Fitting a nanobody to a methionine sulfoxide reductase

A leucine on a strand of the target, peptide-methionine (S)-S-oxide reductase from Paenibacillus, offered a hydrophobic foothold among mostly polar neighbors. The starting binder, a 112-residue nanobody, gathered several side chains around it. Every structure and outcome here was computed rather than measured, with each effect judged by how a prediction model rated the interface.

Target sequence: MIDIQVYNPKWAEQFEQIKHILTKQLQELMLHIEHVGSTSIVEQIAKPILDIVVVIPSRQQLPEVITALSLLGYHYRGDLGVEGREAFGRIDDYVPWQPDQQVWMNQHLYVCAQDNLELHRHLTFRNYLRQHLDEVIAYGQLKQQIIKQTEDREQYTILKTDFVEGILAKANRSSF

Starting nanobody: EVQLVESGGGLVQAGGSLRLSCVASGINLEDSTIAWYRQPPGNERDWVATIKKDNIFYADSVKGRFTVSRDNAKNTLYLQMNSLEPEDTATYYCWDLNNFIWGQGTLVTVSS

A model of the two together, with the target as the first chain:
Amino acid sequence: MIDIQVYNPKWAEQFEQIKHILTKQLQELMLHIEHVGSTSIVEQIAKPILDIVVVIPSRQQLPEVITALSLLGYHYRGDLGVEGREAFGRIDDYVPWQPDQQVWMNQHLYVCAQDNLELHRHLTFRNYLRQHLDEVIAYGQLKQQIIKQTEDREQYTILKTDFVEGILAKANRSSF
Amino acid sequence: EVQLVESGGGLVQAGGSLRLSCVASGINLEDSTIAWYRQPPGNERDWVATIKKDNIFYADSVKGRFTVSRDNAKNTLYLQMNSLEPEDTATYYCWDLNNFIWGQGTLVTVSS
């Protein structure tokens, strides 16, 4: 049920390919595109799902972004209870659609305005772990311990919460 | 240490103009994504404009009236505000996306 894998460099490679496609489609609608979550951290064991955030200047751009993403096969799902983090699903495994019909990894695609607090949390967590291999190892050990205790995806997420909040607290104690 | 300091706010009559400045230290504005926001009294903070390299984005409410420019030698971002209306009354802030840092703000009051 919960599929945790050793870090795979092809995760970053596939992200970069998807980023290129999204950048061409969105052009002047967006500021930049971020790879977040555990697959964005070298040496981090993770579920093989790419967490991708498209950063836009404000929600003013969201209607045009929804339209542009729909042409690639993404459909808007609302914020799913996370204020200002707009979620998108894929119609099929070929999304983002290209002429060569490539099958892509599973993705969570989000769109956030640049000042969104959840965006900041994603970036802070990623950036801290990228600089702290000891925490990457500890997080991996926690994940492996949790999957021995439960196969429930919600319980898995809940059991990681203290670690995630601990990392964010450590990062916030650094000078801004 | 990254700091953003806004200035140039004040009282202006409707239809008038005002230029705000945002002086940065600890970052190079040319390489940064920087935004102007404003917070009207008693209201939420609203996006006004963002500059990333040579691309400038504006809120619909200010297009054609406000202009962003950057002086790289002074590491300063400007907001030229023309055709001001009472609804433009707010505290105006600089925001740096890269560091998630706000300035302290400068108050603009537009009188009828």

Numbering runs sequentially along each chain and follows no antibody scheme. That leucine, the target's Leu31, met the nanobody's Thr33 in CDR1 and Thr50, Lys52 and Phe57 in CDR2. CDR3 lay against the target's His32 and the stretch from Gln114 to His120, while framework residues reached the target's Pro57, Ser58, Gln60 and Asp115. Each round applied one or more mutations to the working design, the best one so far. Mutations always refer to the nanobody.

Round 1 tried T50R in CDR2, and predicted affinity decreased sharply. The nanobody's Thr50 had rested against the target's Leu31 and hydrogen bonded to its Gln114. With arginine, the model found no reliable way to place the binder. A long, charged side chain was probably a poor fit where a small one had served both a hydrophobic and a polar neighbor.

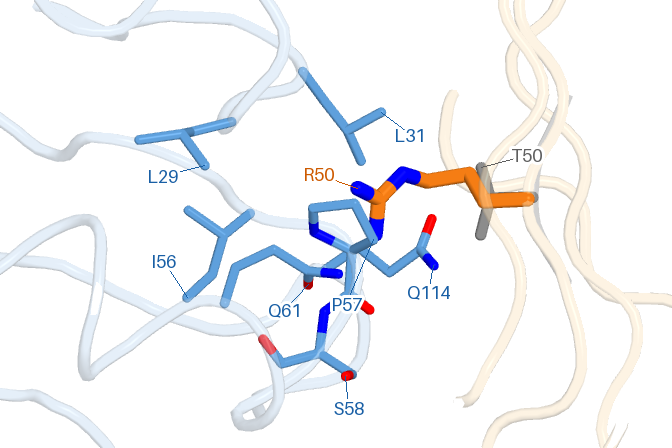
T50R laid onto the earlier design's pose near the target's Leu31, Pro57 and Gln114, with the old side chain in gray, the new one in orange and target residues in blue. These views use one predicted model apiece and draw its polar contacts as dashes; only those that persist from model to model count as bonds in the text.

In round 2, W95S in CDR3 was predicted to be very harmful. The tryptophan had spread its rings against the target's Gln114 and Asp115. Serine could offer little of that surface, a likely reason why no convincing complex emerged.

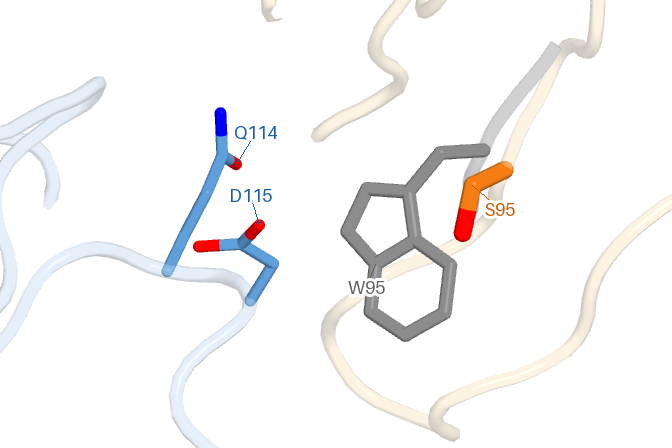
W95S beside the target's Gln114 and Asp115.

Round 3 made a more conservative mutation, W95F, which underperformed badly in silico. Phenylalanine kept an aromatic ring at the position facing the target's Gln114 and Asp115, yet the binder's placement was again uncertain. The site seemed to need the size or shape of tryptophan's double ring.

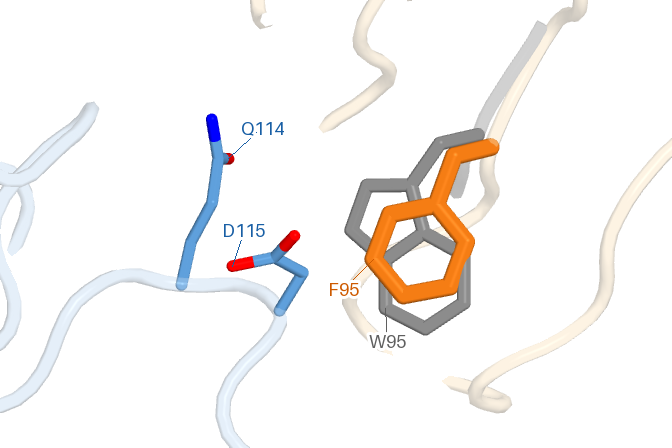
W95F beside the target's Gln114 and Asp115.

I34L in CDR1 came in round 4, and its predicted effect was positive. Neither isoleucine nor leucine touched the target consistently, so the contacts did not explain the gain. This position usually points into a nanobody's core, where a change might subtly reposition nearby residues. Leu34 entered the working design.

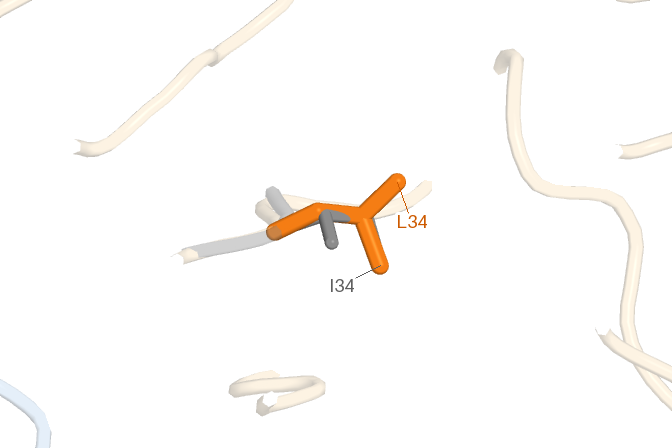
I34L, with no target residue close enough to be drawn.

Round 5 combined T50M and A59I in CDR2 with L97H in CDR3, and the predicted effect was strongly negative. Before the change, the nanobody's Thr50 had bridged the target's Leu31 and Gln114, its Ala59 had grazed Gln60, and its Leu97 had leaned on His32 and Gln114. The variant had no dependable pose. Losing the threonine was a plausible cause, but the three mutations could not be separated.

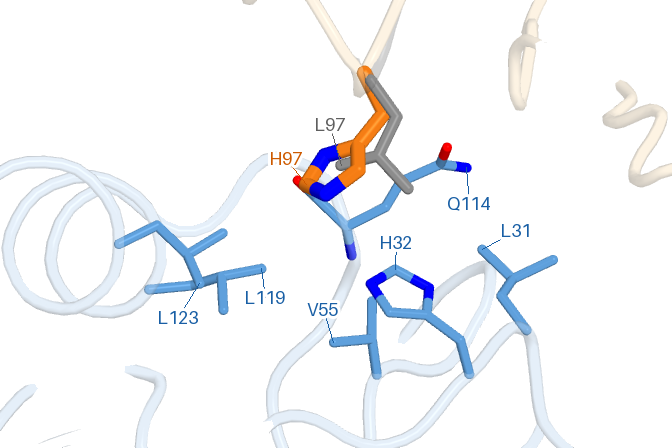
L97H laid onto the earlier design's pose near the target's His32, Val55 and Gln114.

For round 6, T33I, K52S and F100G went in together, one in each CDR, and predicted affinity decreased steeply. The nanobody's Ile33 kept the contact with the target's Leu31 and added His32, and its Trp95 picked up His120. But Ser52 only brushed Leu31, where lysine had both packed and bonded to the backbone. Gly100 hardly reached the target's His120, whereas phenylalanine had covered it along with Asp115 and Asn116. The two smaller residues may have given up too much surface, though neither was tested alone.

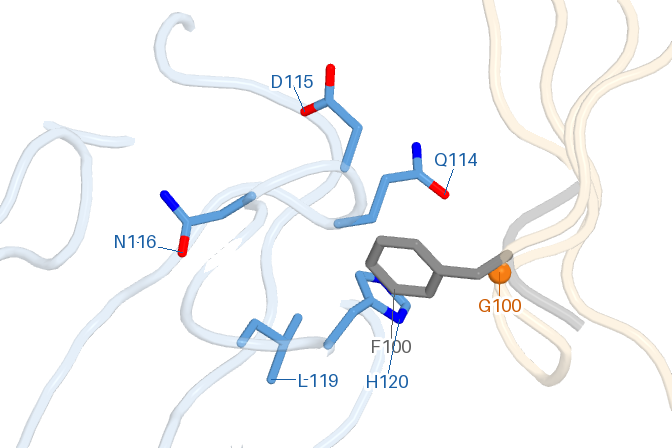
F100G near the target's Asp115, Asn116 and His120.

Round 7 brought A35N in CDR1, which outperformed the working design in silico. Alanine had scarcely reached the target's Gln114, whereas the longer asparagine formed a hydrogen bond with it. Amides pair well because each can both donate and accept. That bond apparently outweighed two contacts lost elsewhere, between the nanobody's Leu97 and the target's His32 and between the nanobody's Phe100 and the target's Asn116. Asn35 was carried forward.

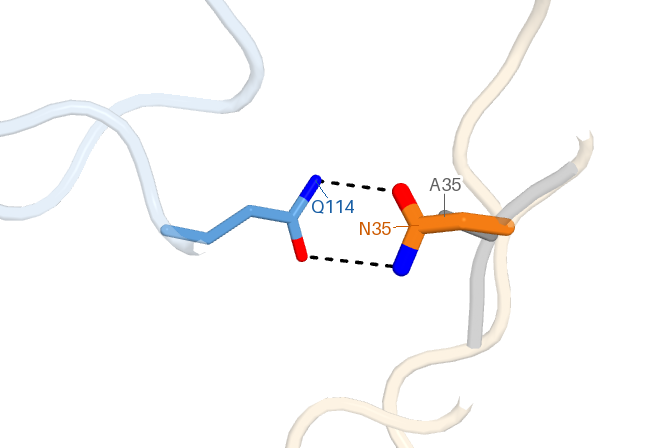
A35N beside the target's Gln114.

In round 8, N55R and F57Y in CDR2 were joined by L97Y in CDR3, and predicted affinity increased. The nanobody's Asn55 had made no lasting contact, but Arg55 lay along the target's Glu28 and hydrogen bonded to the backbone of Gln27. Tyr57 preserved phenylalanine's packing on the target's Glu28, Leu31 and Pro57 while adding bonds to the backbone of Glu28 and Met30.

Where the nanobody's Leu97 had touched only the target's Gln114, Tyr97 also reached His32 and Val55 and hydrogen bonded to Glu34. The target's His32 further gained a hydrogen bond from the nanobody's Thr33 and packing from its Lys52. Both tyrosines appeared to suit this mixed surface by pairing a ring with a hydroxyl, although no single mutation could claim the gain. All three joined the working design.

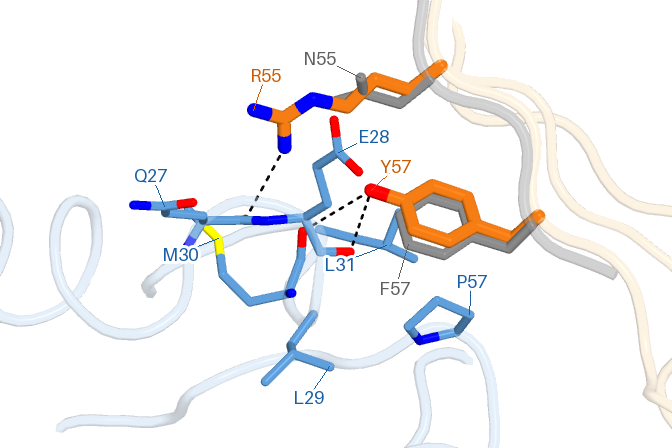
F57Y and N55R near the target's Gln27, Glu28, Met30, Leu31 and Pro57.

Y58F in CDR2, the mutation of round 9, was predicted to be harmless but no help. The nanobody's residue 58 bonded to the target's Gln60 through its own backbone, both before and after. Unlike its neighbor's, this tyrosine's hydroxyl had no evident partner on the target. The working design kept Tyr58.

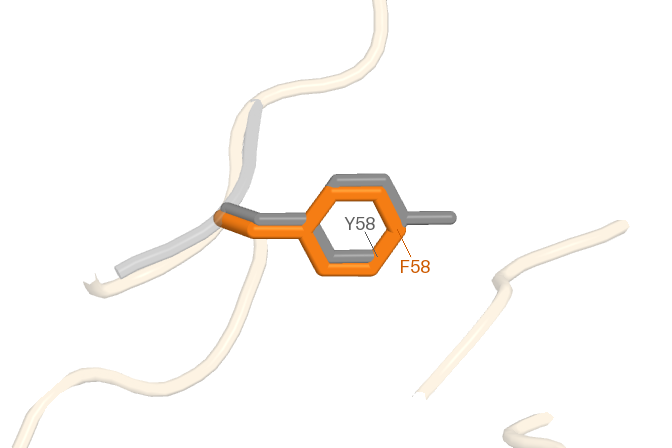
Y58F, with no target residue close enough to be drawn.

Round 10 tested R55K and left predicted affinity about the same. Lysine still lay against the target's Glu28, but traded arginine's hydrogen bond to the Gln27 backbone for a salt bridge with Glu28. Either long, positive side chain seemed to suit this acidic spot, and Arg55 stayed.

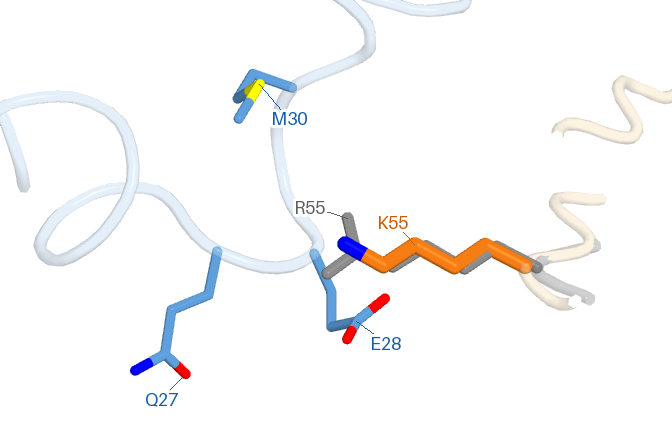
R55K near the target's Gln27, Glu28 and Met30.

N35H, Y57I and W95H made up round 11, and together they were predicted to be highly harmful. They replaced the asparagine bonded to the target's Gln114, the tyrosine bonded to its Glu28 and Met30 backbone, and the tryptophan covering its Gln114 and Asp115. The model could not settle on a binding arrangement. Rounds 2 and 3 suggested that losing Trp95 could have been enough, leaving the other two mutations unresolved.

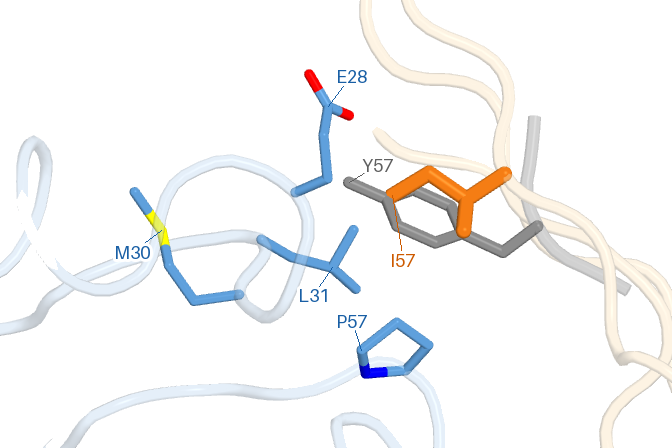
Y57I near the target's Glu28, Met30, Leu31 and Pro57.

Round 12 returned to CDR2 with T50I, which underperformed by a wide margin in silico. Isoleucine still touched the target's Leu31 but had no hydroxyl for Gln114. The nanobody's Tyr37 gained a hydrogen bond to the target's Asp115, while its Thr33, Trp47 and Arg55 lost their packing on the target's Leu31, Gln60 and Glu28, respectively. Taken with T50R, this suggested that the position needed a side chain both compact and polar.

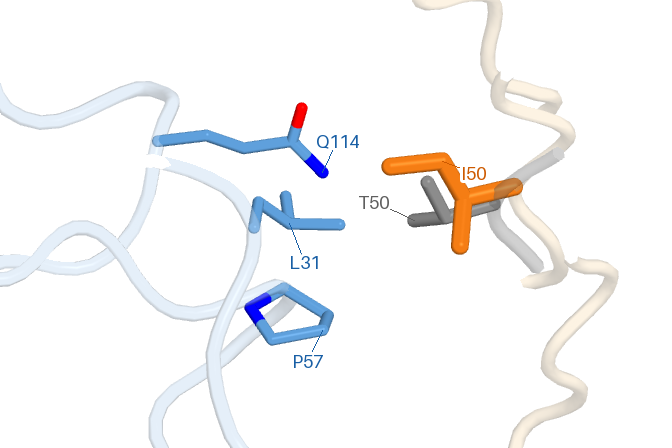
T50I among the target's Leu31, Pro57 and Gln114.

With A59R in round 13, the predicted effect was neutral. Like alanine, arginine only skimmed the target's Gln60. This CDR2 position probably had open space beside it, so extra length neither clashed nor found a partner. Ala59 was retained.

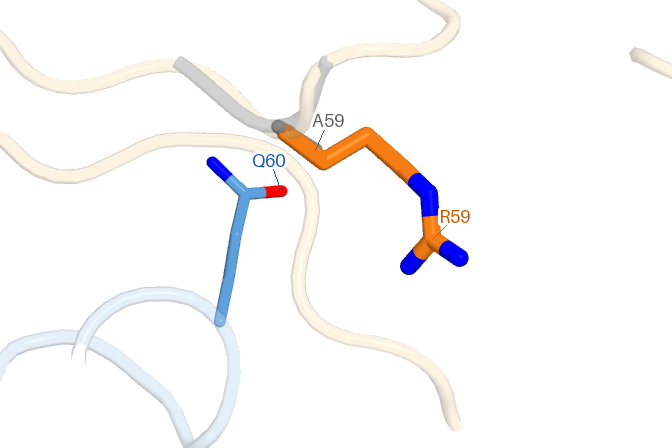
A59R near the target's Gln60.

Round 14 introduced K52Y in CDR2, and predicted affinity barely moved. Lysine had touched the target's Leu31 and His32 and bonded to the Leu31 backbone, whereas tyrosine kept only the His32 contact. The nanobody's Arg55 meanwhile gained a bond to the target's Met30 backbone, which may have compensated. Lys52 remained in the working design.

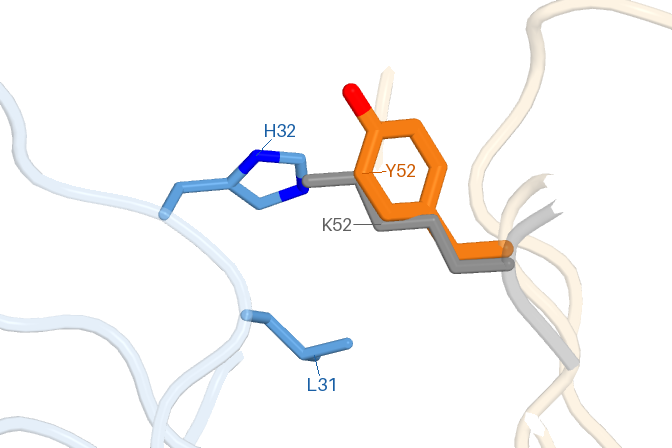
K52Y beside the target's Leu31 and His32.

Y97D in CDR3 followed in round 15, with a strongly negative predicted effect. Tyrosine had fitted against the target's His32, Val55 and Gln114 and bonded to its Glu34. The aspartate variant yielded no trustworthy pose. Aspartate was probably too short to fill that space, and its negative charge may have been unwelcome near the glutamate.

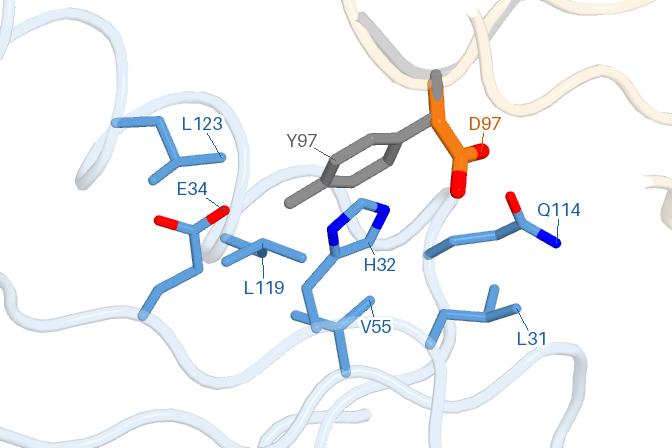
Y97D laid onto the earlier design's pose near the target's His32, Glu34, Val55 and Gln114.

Round 16 grouped N35D, T50E and F100Y, and predicted affinity decreased greatly. The nanobody's Asn35 and Thr50 had both bonded to the target's Gln114, and its Phe100 had rested on the target's Asp115, Leu117 and His120. The model could not place this variant with any certainty. Two new negative charges close together may have been costly, but the result gave no separate verdict on any of the three mutations.

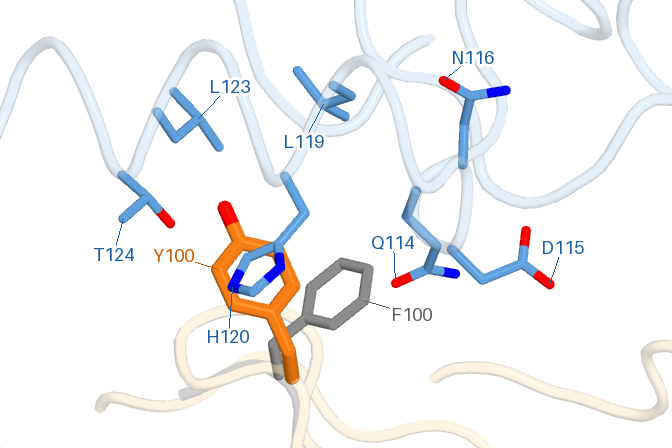
F100Y laid onto the earlier design's pose near the target's Asp115, Asn116, Leu119 and His120.

In round 17, K52D was predicted to be harmless, though no improvement, despite reversing a charge. Aspartate still touched the target's Leu31 but gave up lysine's backbone bond and its contact with His32. The nanobody's Arg55 left the target's Glu28 to pack on Leu31 and bond to the Met30 and Leu31 backbone, while the nanobody's Trp47 lost contact with the target's Gln60. As with K52Y, the flexible arginine seemed to make up the difference. The working design was unchanged.

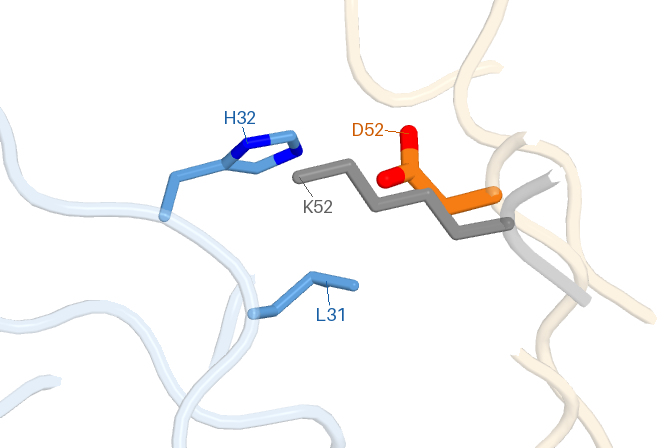
K52D beside the target's Leu31 and His32.

Round 18 tried Y97R, which underperformed heavily in silico. Arginine touched the target's His32 and Gln114 and hydrogen bonded to His32, but lost Val55 and made no bond with Glu34 despite their opposite charges. The nanobody's Thr33 also lost its bond to the target's His32, its Lys52 lost contact with the same residue, and its Thr50 no longer packed on the target's Leu31. With both charges faring poorly at position 97, uncharged bulk appeared to be the better fit, and Tyr97 stayed.

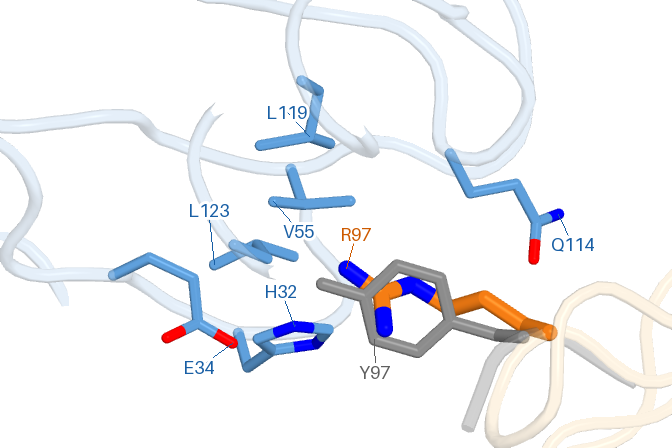
Y97R near the target's His32, Glu34, Val55 and Gln114.

The best design overall was the one reached in round 8, carrying I34L, A35N, N55R, F57Y and L97Y. It far outperformed the starting nanobody in silico, and its interface was predicted with confidence.

Final nanobody: EVQLVESGGGLVQAGGSLRLSCVASGINLEDSTLNWYRQPPGNERDWVATIKKDRIYYADSVKGRFTVSRDNAKNTLYLQMNSLEPEDTATYYCWDYNNFIWGQGTLVTVSS

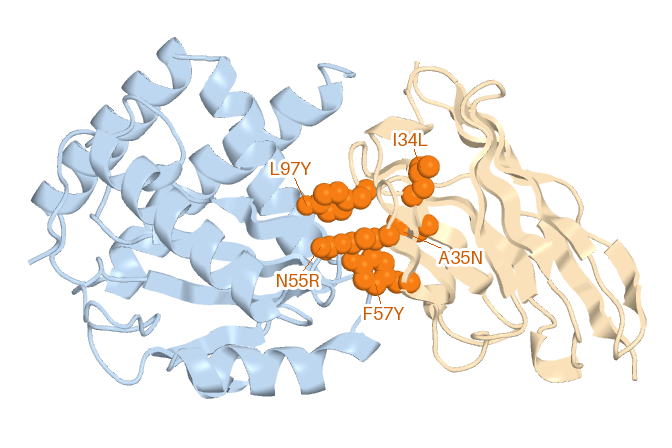
The whole final complex, with the target in pale blue, the nanobody in pale orange and the side chains that differ from the start as orange spheres.

For this target, the predictions favored a binder that surrounded Leu31 and gave Gln114 both hydrogen bonds and packing. On the nanobody, that meant a small hydroxyl-bearing threonine at 50, an asparagine at 35 and a full tryptophan at 95. Tyrosine at 97 suited the target's His32, Glu34 and Val55, while tyrosine at 57 and a long, positive residue at 55 suited the loop around its Glu28, though these three arrived as a set. Leucine was preferred at the nanobody's position 34, for reasons the contacts did not reveal.

The nanobody's Thr33, Tyr37, Trp47, Asp60 and Phe100 completed the modelled interface but were never changed alone. Its positions 52, 58 and 59 tolerated the single mutations tried without gaining from them. What the predictions disfavored most clearly was a bulkier side chain at 50, a smaller one at 95, or a charge of either sign at 97.